The target, a secreted (periplasmic) protein from Roseobacteraceae: MSSYNRRLFLLSAAALGVPLSGCGFEPVYGPNGAASGLLNKVLVDEPKARESFLLVRELEDRLGRPTAGADYGLSLALQLNERSIGRTVAQVTNRFDVIGSATYALRDLDTKEVRSSGKVSSFTSYSASGSTVSELAAQQDAYERLMVILADRIVVELQAAEVARAS

The starting design, an 83-residue minibinder: EDVTISGEGMTVTITDDDGNEFTAELTRDGDIYTAEVDVDVDEDDDDSALNAAPFIDDDGNEVLAIVYLDDGKYKVQAMILDQ

A model of the two together, with the target as the first chain:
């Protein structure tokens, strides 16, 4: 039920908006008040590295900025690794995985207690071309796509934890 | 430089932006570790944590350590990550 917040939030905006957009039902960012409870209430910690900057930006796009003061702080640690995975046939290594994990903790800023924590992991891949410029662009794109995936998963886990707390 | 934190076992090390290192022992209560560094820091408190880093505790658990300023001191909370 609450664990299907993403499905409800997508469907309610498009399929059911006209007749069933009533109270008790919030389509943006997720479920029935849990995502609303985090929206504009989370202060994401300042990024310390370029890749963390991308992740923080993606999280802030989803969670909003605290306009009346934050209720929660979100702390992150990002670990990234690249690994070559291409076959060496007519080419040297021409394919790479960008592997990332993010650990996170949501703190209550008044009590300083941790409300939820966890770890999300994923990867993206890029193909190296013969051009240095093309390889850099493909690599940057792979990192950006990975940050989107990690941010989406973090938001889902935060929402799920908040729903569980309300039950 | 930024304030950094690292952990090993039941010990955390905080390195300030001048490169000074401070070590503290974690106290565990359930799934949460805490520590306070007995050093006065001449900076205002901030709602944002200064840094965070994962480490492995003595029991093999993944832990995320968070360092923040509270009441003019470095304080640490660390949380065993949900599996």
């Amino acid at each position: 039920m609450s664990s299907y917040n993403r499905r409800l939030f997508l469907l309610s905006a498009a399929a059911l908006g006209v007749p069933l957009s009533g109270c008790g039902f919030e389509p943006v960012y997720g479920p029935n008040g849990a995502a609303s409870g985090l929206l504009n209430k989370v202060l994401v910690d300042e990024p310390k590295a370029r890749e963390s900057f991308l992740l923080v930006r993606e999280l802030e796009d989803r969670l909003g900025r605290p306009t009346a003061g934050a209720d929660y702080g979100l702390s992150l640690a990002l670990q990234l690794n690249e690994r070559s995975i291409g076959r060496t046939v007519a080419q040297v290594t021409n394919r790479f995985d960008v592997i990332g994990s993010a650990t996170y903790a949501l703190r209550d800023l008044d009590t300083k207690e941790v409300r939820s924590s966890g770890k999300v992991s994923s990867f993206t891949s890029y193909s190296a071309s013969g051009s240095t410029v093309s390889e850099l662009a493909a690599q940057q794109d792979a990192y950006e796509r990975l940050m989107v995936i990690l941010a989406d998963r973090i938001v889902v886990e935060l929402q799920a934890a908040e729903v569980a707390r309300a039950s | 430089e930024d304030v950094t934190i690292s952990g090993e076992g039941m010990t955390v090390t905080i390195t300030d932006d001048d490169g000074n290192e401070f070590t503290a022992e974690l106290t565990r209560d359930g799934d949460i570790y805490t520590a306070e560094v007995d050093v006065d820091v001449d900076e205002d408190d901030d709602d944002s944590a200064l840094n965070a880093a994962p480490f492995i505790d003595d029991d093999g658990n993944e832990v995320l350590a968070i360092v923040y300023l509270d009441d003019g001191k470095y304080k640490v909370q660390a949380m065993i990550l949900d599996q």

The site lay across the target's strands and adjoining loops. Target Ser75 to Ala77 and Thr103 to Ala105 formed an uncharged patch, with charged residues nearby: Asp45, Glu46, Lys48, Arg107, Lys112, Glu113 and Lys119. All structures and binding effects described here were computed, and none was measured.

Trial 1 applied Ser48Arg + Leu64Phe to the binder. Loop residue Ser48 had hydrogen-bonded to target Asp45, while strand residue Leu64 lay against target Thr103 to Ala105. Predicted affinity rose, and this became the running best. Arg48 made a salt bridge with target Glu46, hydrogen-bonded to the Val44 backbone and touched Leu43. Phe64 additionally covered target Ser75 to Ala77. Either larger side chain could have helped.

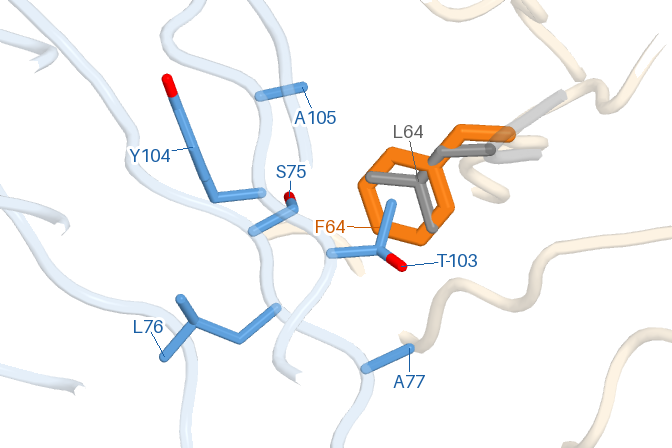
Leu64Phe beside target Ser75 to Ala77 and Thr103 to Ala105, with the old side chain gray, the new orange and the target blue. Throughout, dashed lines are the polar contacts of just the one model drawn; the text goes by what most predictions agree on, which may be fewer bonds.

Trial 2 was Glu62Tyr + Phe64Tyr + Ile66Gln, along one strand. The old residues had contacted target Lys119, the uncharged patch, and Ser75 and Arg107, respectively. Modelled binding deteriorated sharply versus the running best. No reliable complex emerged to show why.

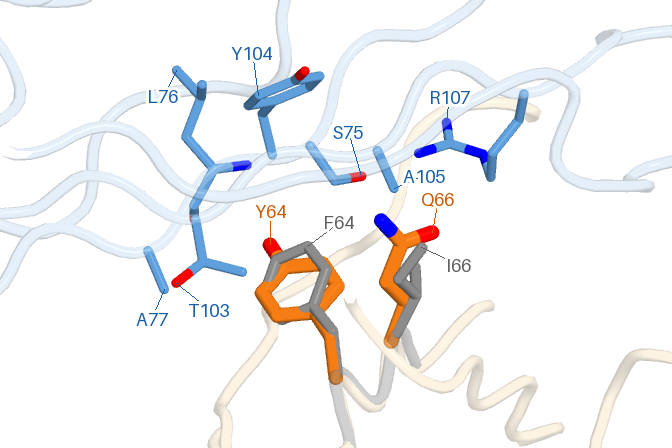
Phe64Tyr + Ile66Gln, overlaid on the earlier pose near target Ala77 and Arg107.

Trial 3, Glu62Arg + Leu81Ile, changed the salt-bridge partner of target Lys119 and a loop residue resting on target Thr103 and Gly118. Binding was expected to weaken greatly. The binder could not be placed with confidence, though repulsion between Arg62 and the lysine was a plausible cause.

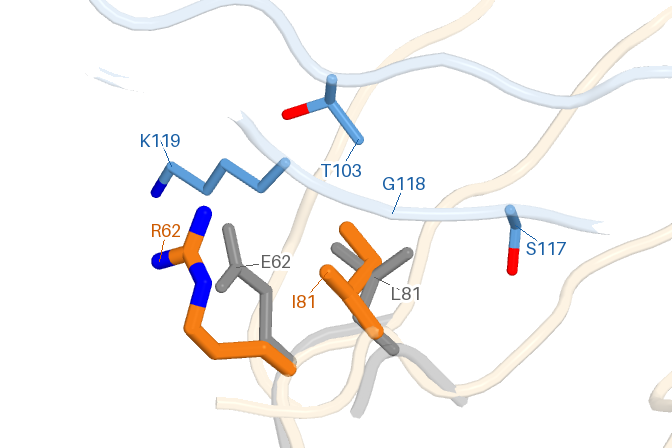
Glu62Arg + Leu81Ile, overlaid on the earlier pose near target Thr103 and Lys119.

Trial 4, Phe64Leu + Tyr68Leu, removed two rings, one on the uncharged patch and one against target Lys112. Much predicted affinity was lost. Leu64 no longer reached target Ser75 to Ala77, and Leu68 only grazed target Arg107, suggesting too little packing overall.

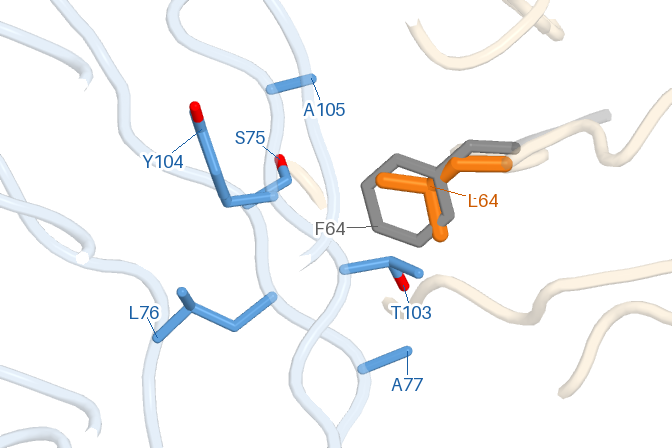
Phe64Leu beside target Ser75, Ala77 and Tyr104.

Trial 5 was Asp47Arg + Arg48Met + Phe64His. Asp47 had contacted target Arg107 and Leu109, Arg48 target Leu43 to Glu46, and Phe64 the uncharged patch. Computed binding fell far below the running best. The pose was uncertain, but methionine cannot form a salt bridge, and histidine is more polar than phenylalanine.

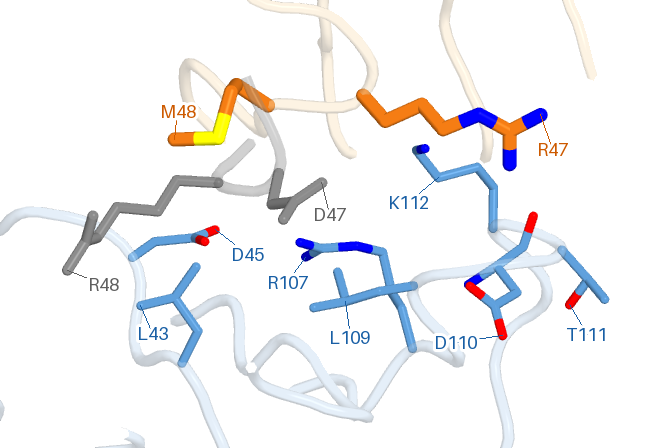
Asp47Arg + Arg48Met, overlaid on the earlier pose near target Asp45 and Arg107.

Trial 6 put Asn51Asp + Ala52Ile + Pro54Gln into one strand. Asn51 had leaned on target Lys48, while the others brushed the surface around target Ala77. With these edits, binding was predicted to weaken severely. Asp51 paired with target Lys48, Ile52 met target Leu76 and Ala77, and Gln54 hydrogen-bonded to target Thr103. However, Leu81 left target Gly118, so added bulk may have shifted the binder.

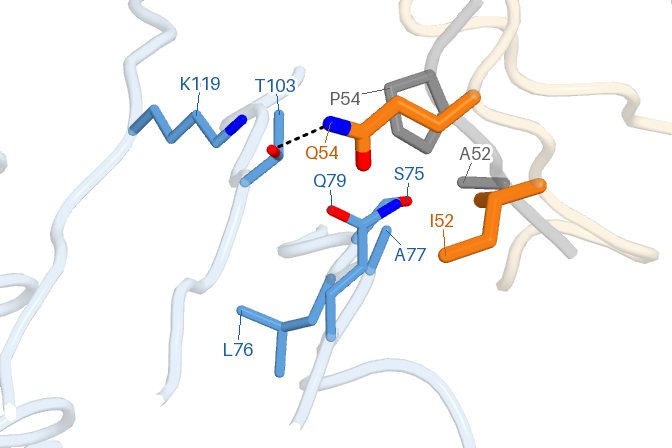
Ala52Ile + Pro54Gln beside target Leu76, Ala77 and Thr103.

Trial 7 was Ile66Tyr + Leu81Gln. Ile66 had touched target Ser75 and Arg107, and Leu81 target Thr103 and Gly118. Modelled affinity dropped. Tyr66 traded target Ser75 for Val114 and a hydrogen bond to the Lys112 backbone, while Gln81 hydrogen-bonded to target Ser117 and Gly118. These bonds may not have repaid the cost of stripping water from polar groups.

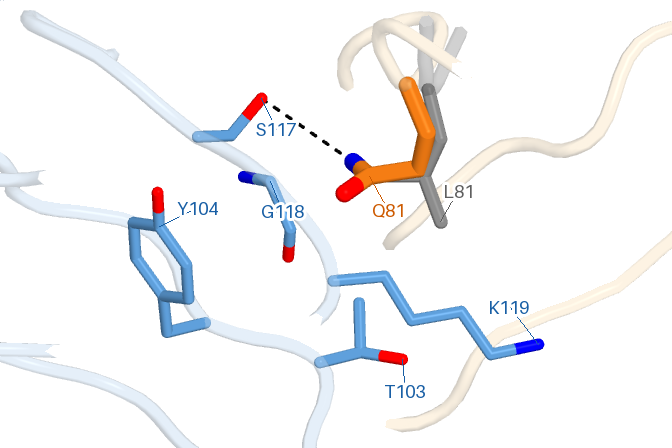
Leu81Gln beside target Thr103, Ser117 and Gly118.

Trial 8, Glu62Arg + Leu81Gly, revisited the contacts with target Lys119, Thr103 and Gly118. Predicted binding deteriorated greatly versus the running best. Without a dependable pose, the reversed charge and the missing leucine side chain both remained suspects.

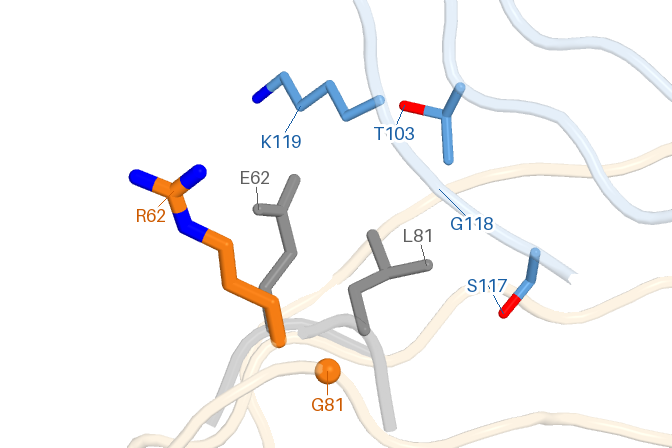
Glu62Arg + Leu81Gly, overlaid on the earlier pose near target Gly118 and Lys119.

Trial 9 was Ala53Tyr + Phe64Tyr. Strand residue Ala53 had just reached target Ala77, within the patch covered by Phe64. The association was expected to become much weaker. No convincing complex formed, perhaps because two tyrosines crowded the same surface.

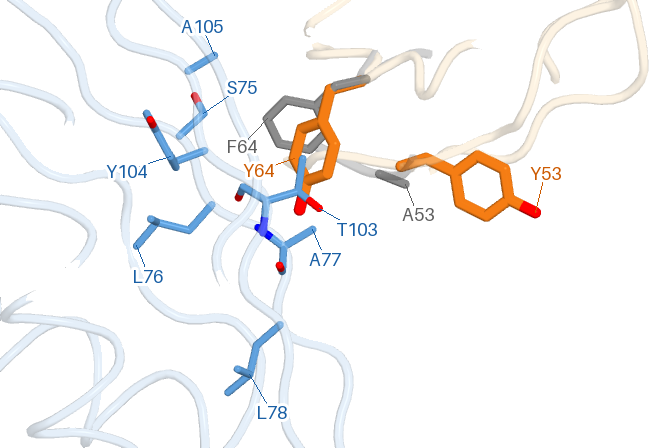
Ala53Tyr + Phe64Tyr, overlaid on the earlier pose near target Ala77 and Tyr104.

Trial 10, Glu62Pro + Tyr68Gln, replaced the partners of target Lys119 and Lys112. The result was a large loss of computed affinity. The binder's placement was unresolved, but proline removes the charge and may also have distorted the strand.

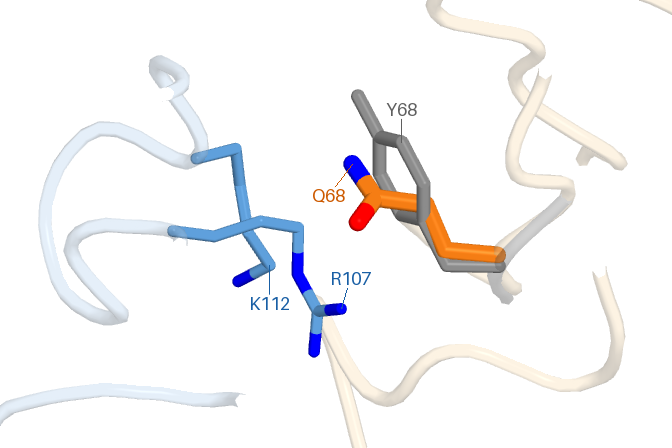
Tyr68Gln, overlaid on the earlier pose near target Arg107 and Lys112.

Trial 11 was Glu1Ser + Asp31Lys + Asn51Asp. The first two sat in loops without lasting target contacts, while Asn51 touched target Lys48. Predicted binding improved, giving a new running best. Asp51 added a salt bridge to that lysine, binder Val3 gained a backbone hydrogen bond to it, and Ser1 grazed it. Lys31 made no steady contact. The charge pair probably helped, which would mean its companion edits had outweighed it in trial 6.

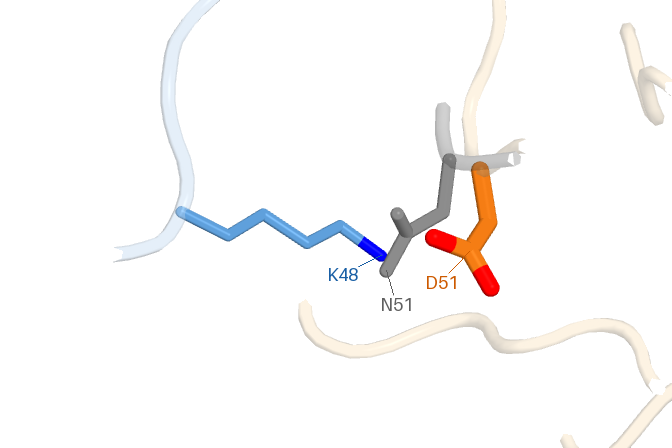
Asn51Asp beside target Lys48.

Trial 12 was Leu50Met + Phe64Tyr. Strand residue Leu50 had made a backbone hydrogen bond to target Lys48, and Phe64 covered the uncharged patch. Binding was expected to weaken markedly. Met50 kept the bond, and Tyr64 hydrogen-bonded to the backbone of target Ser75 and Ala77. Neighbouring binder residues lost contacts with target Ala105, Ser116 and Ser117, suggesting that the hydroxyl disturbed the fit.

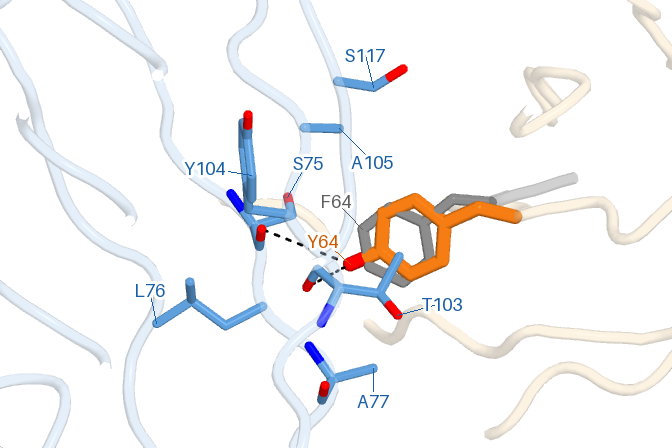
Phe64Tyr beside target Ser75, Ala77 and Ala105.

Trial 13, Phe64Tyr + Leu81Val, altered the same ring and shortened the residue lying on target Thr103, Ser117 and Gly118. Predicted affinity fell steeply. Tyr64 again bonded to target backbone, while Val81 touched target Gly118 and Lys119. Every Tyr64 variant had fared badly, implicating the hydroxyl, although it was never tested alone.

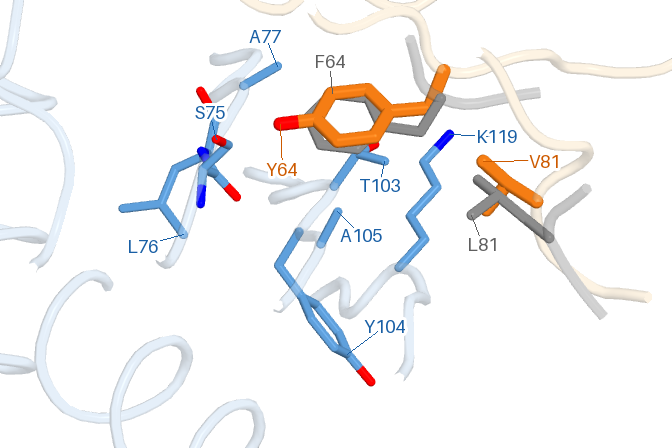
Phe64Tyr + Leu81Val beside target Leu76, Thr103 and Lys119.

Trial 14 was Ala49Phe + Ile66Gln. Loop residue Ala49 had made a backbone hydrogen bond to target Asp45, and Ile66 now lay on target Ser75 and Ala105. Modelled binding declined versus the running best. Phe49 touched target Asp45 without that bond, Gln66 met target Arg107, and binder Asp47 lost target Arg107 and Leu109. The new ring may have displaced the loop.

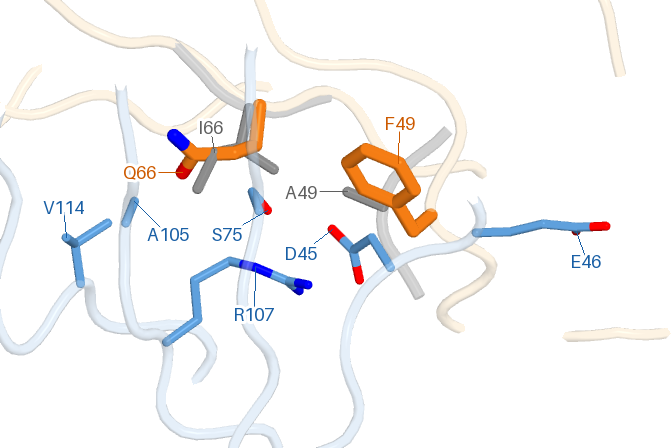
Ala49Phe + Ile66Gln beside target Asp45, Ser75 and Arg107.

Trial 15, Ala49Asp + Tyr68Arg, placed charges at positions contacting target Asp45 and Lys112. Binding was predicted to weaken greatly. Asp49 gained a salt bridge with target Arg107 but sat near target Asp45, while Arg68 approached that same arginine. Repulsion between like charges probably outweighed the new pair.

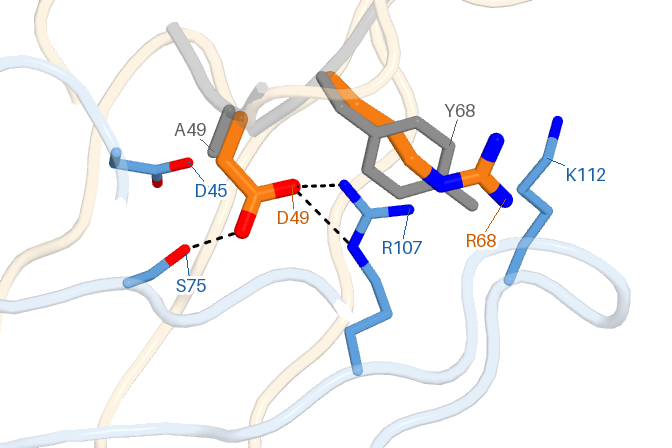
Ala49Asp + Tyr68Arg beside target Asp45, Arg107 and Lys112.

Trial 16, Arg48Pro + Phe64Leu, replaced the residues covering target Leu43 to Glu46 and the uncharged patch. Computed affinity was essentially neither gained nor lost, and the running best was kept. Leu64 covered less, but Pro48 took over binder Asp47's contacts with target Arg107 and Leu109, and binder Ile32 and Pro54 gained packing. This rearrangement may have compensated. The result also cast suspicion on Tyr68Leu in trial 4.

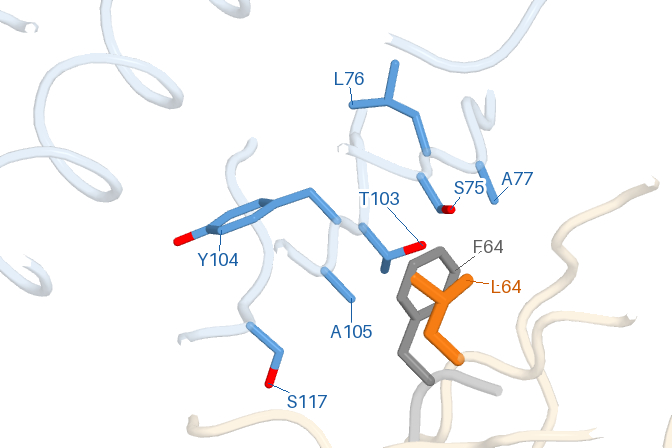
Phe64Leu beside target Ala77, Thr103 and Ala105.

Trial 17 was Ile32Lys + Asp47Gly. Strand residue Ile32 had scarcely reached target Val114, while Asp47 contacted target Arg107 and Leu109. Predicted binding improved over the running best, and both edits were carried forward. Lys32 formed a salt bridge with target Glu113, Gly47 kept the backbone bond to target Arg107, and binder Asp46 settled against target Leu43. The charge pair, a more pliable loop, or both could explain the gain.

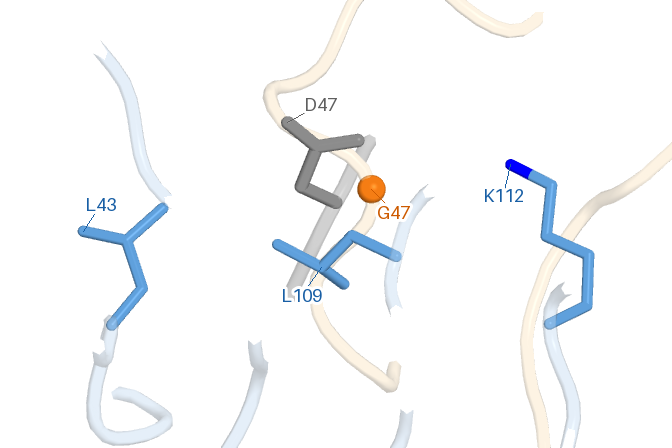
Asp47Gly beside target Leu43, Leu109 and Lys112.

Trial 18, Ser1Glu + Asp51Asn, restored two starting residues where Ser1 had grazed target Lys48 and Asp51 had paired with it. With these edits, binding was expected to weaken. The salt bridge disappeared, as did binder Val3's backbone bond to the lysine. This supported the value of these two positions in trial 11, without separating them.

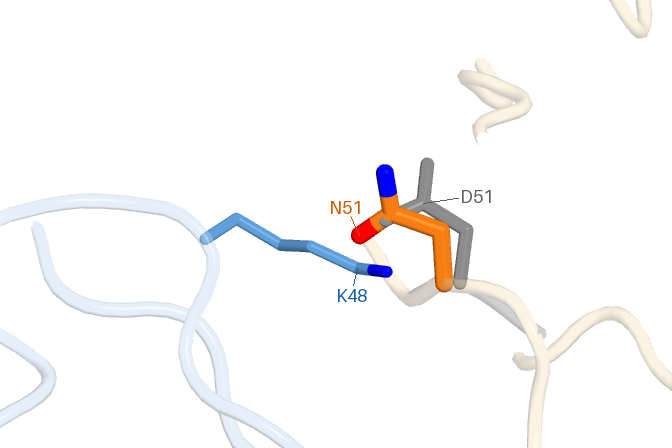
Asp51Asn beside target Lys48.

The best design overall came from trial 17 and carried Glu1Ser + Asp31Lys + Ile32Lys + Asp47Gly + Ser48Arg + Asn51Asp + Leu64Phe. It was predicted to bind far better than the start, with a confidently modelled interface.

Its sequence: SDVTISGEGMTVTITDDDGNEFTAELTRDGKKYTAEVDVDVDEDDDGRALDAAPFIDDDGNEVFAIVYLDDGKYKVQAMILDQ

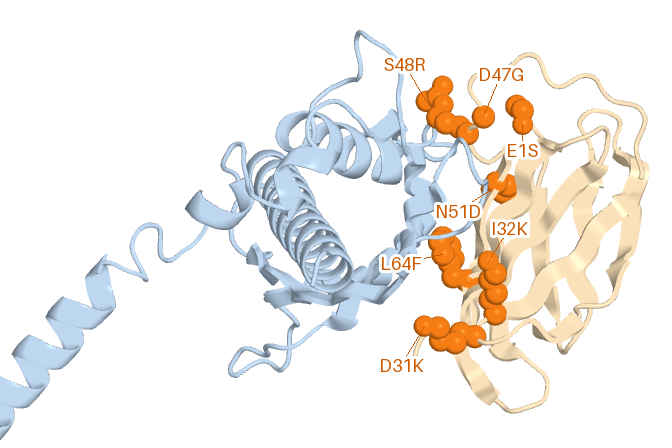
The final complex, with the target pale blue, the binder pale orange and side chains changed from the start as orange spheres.

For this target, the predictions favored a nonpolar centre surrounded by matched charges. Binder Phe64 covered the uncharged patch, although leucine was tolerated alongside Pro48, and binder Tyr68, Met79 and Leu81 supplied further packing. Binder Lys32, Arg48, Asp51 and Glu62 paired with target Glu113, Glu46, Lys48 and Lys119, respectively. Backbone hydrogen bonds at binder positions 3, 47, 49 and 50 added support, with small residues favored at 47 and 49.

The predictions disfavored binders with polar rings at 64, polar replacements for Ile66, added bulk at 49 or 52 to 54, loss of Glu62, Tyr68 or Leu81, or like charges near target Asp45 and Arg107. Because edits always came in groups, each preference remained an inference. Extra hydrogen bonds repeatedly failed to improve predicted binding when existing packing was lost.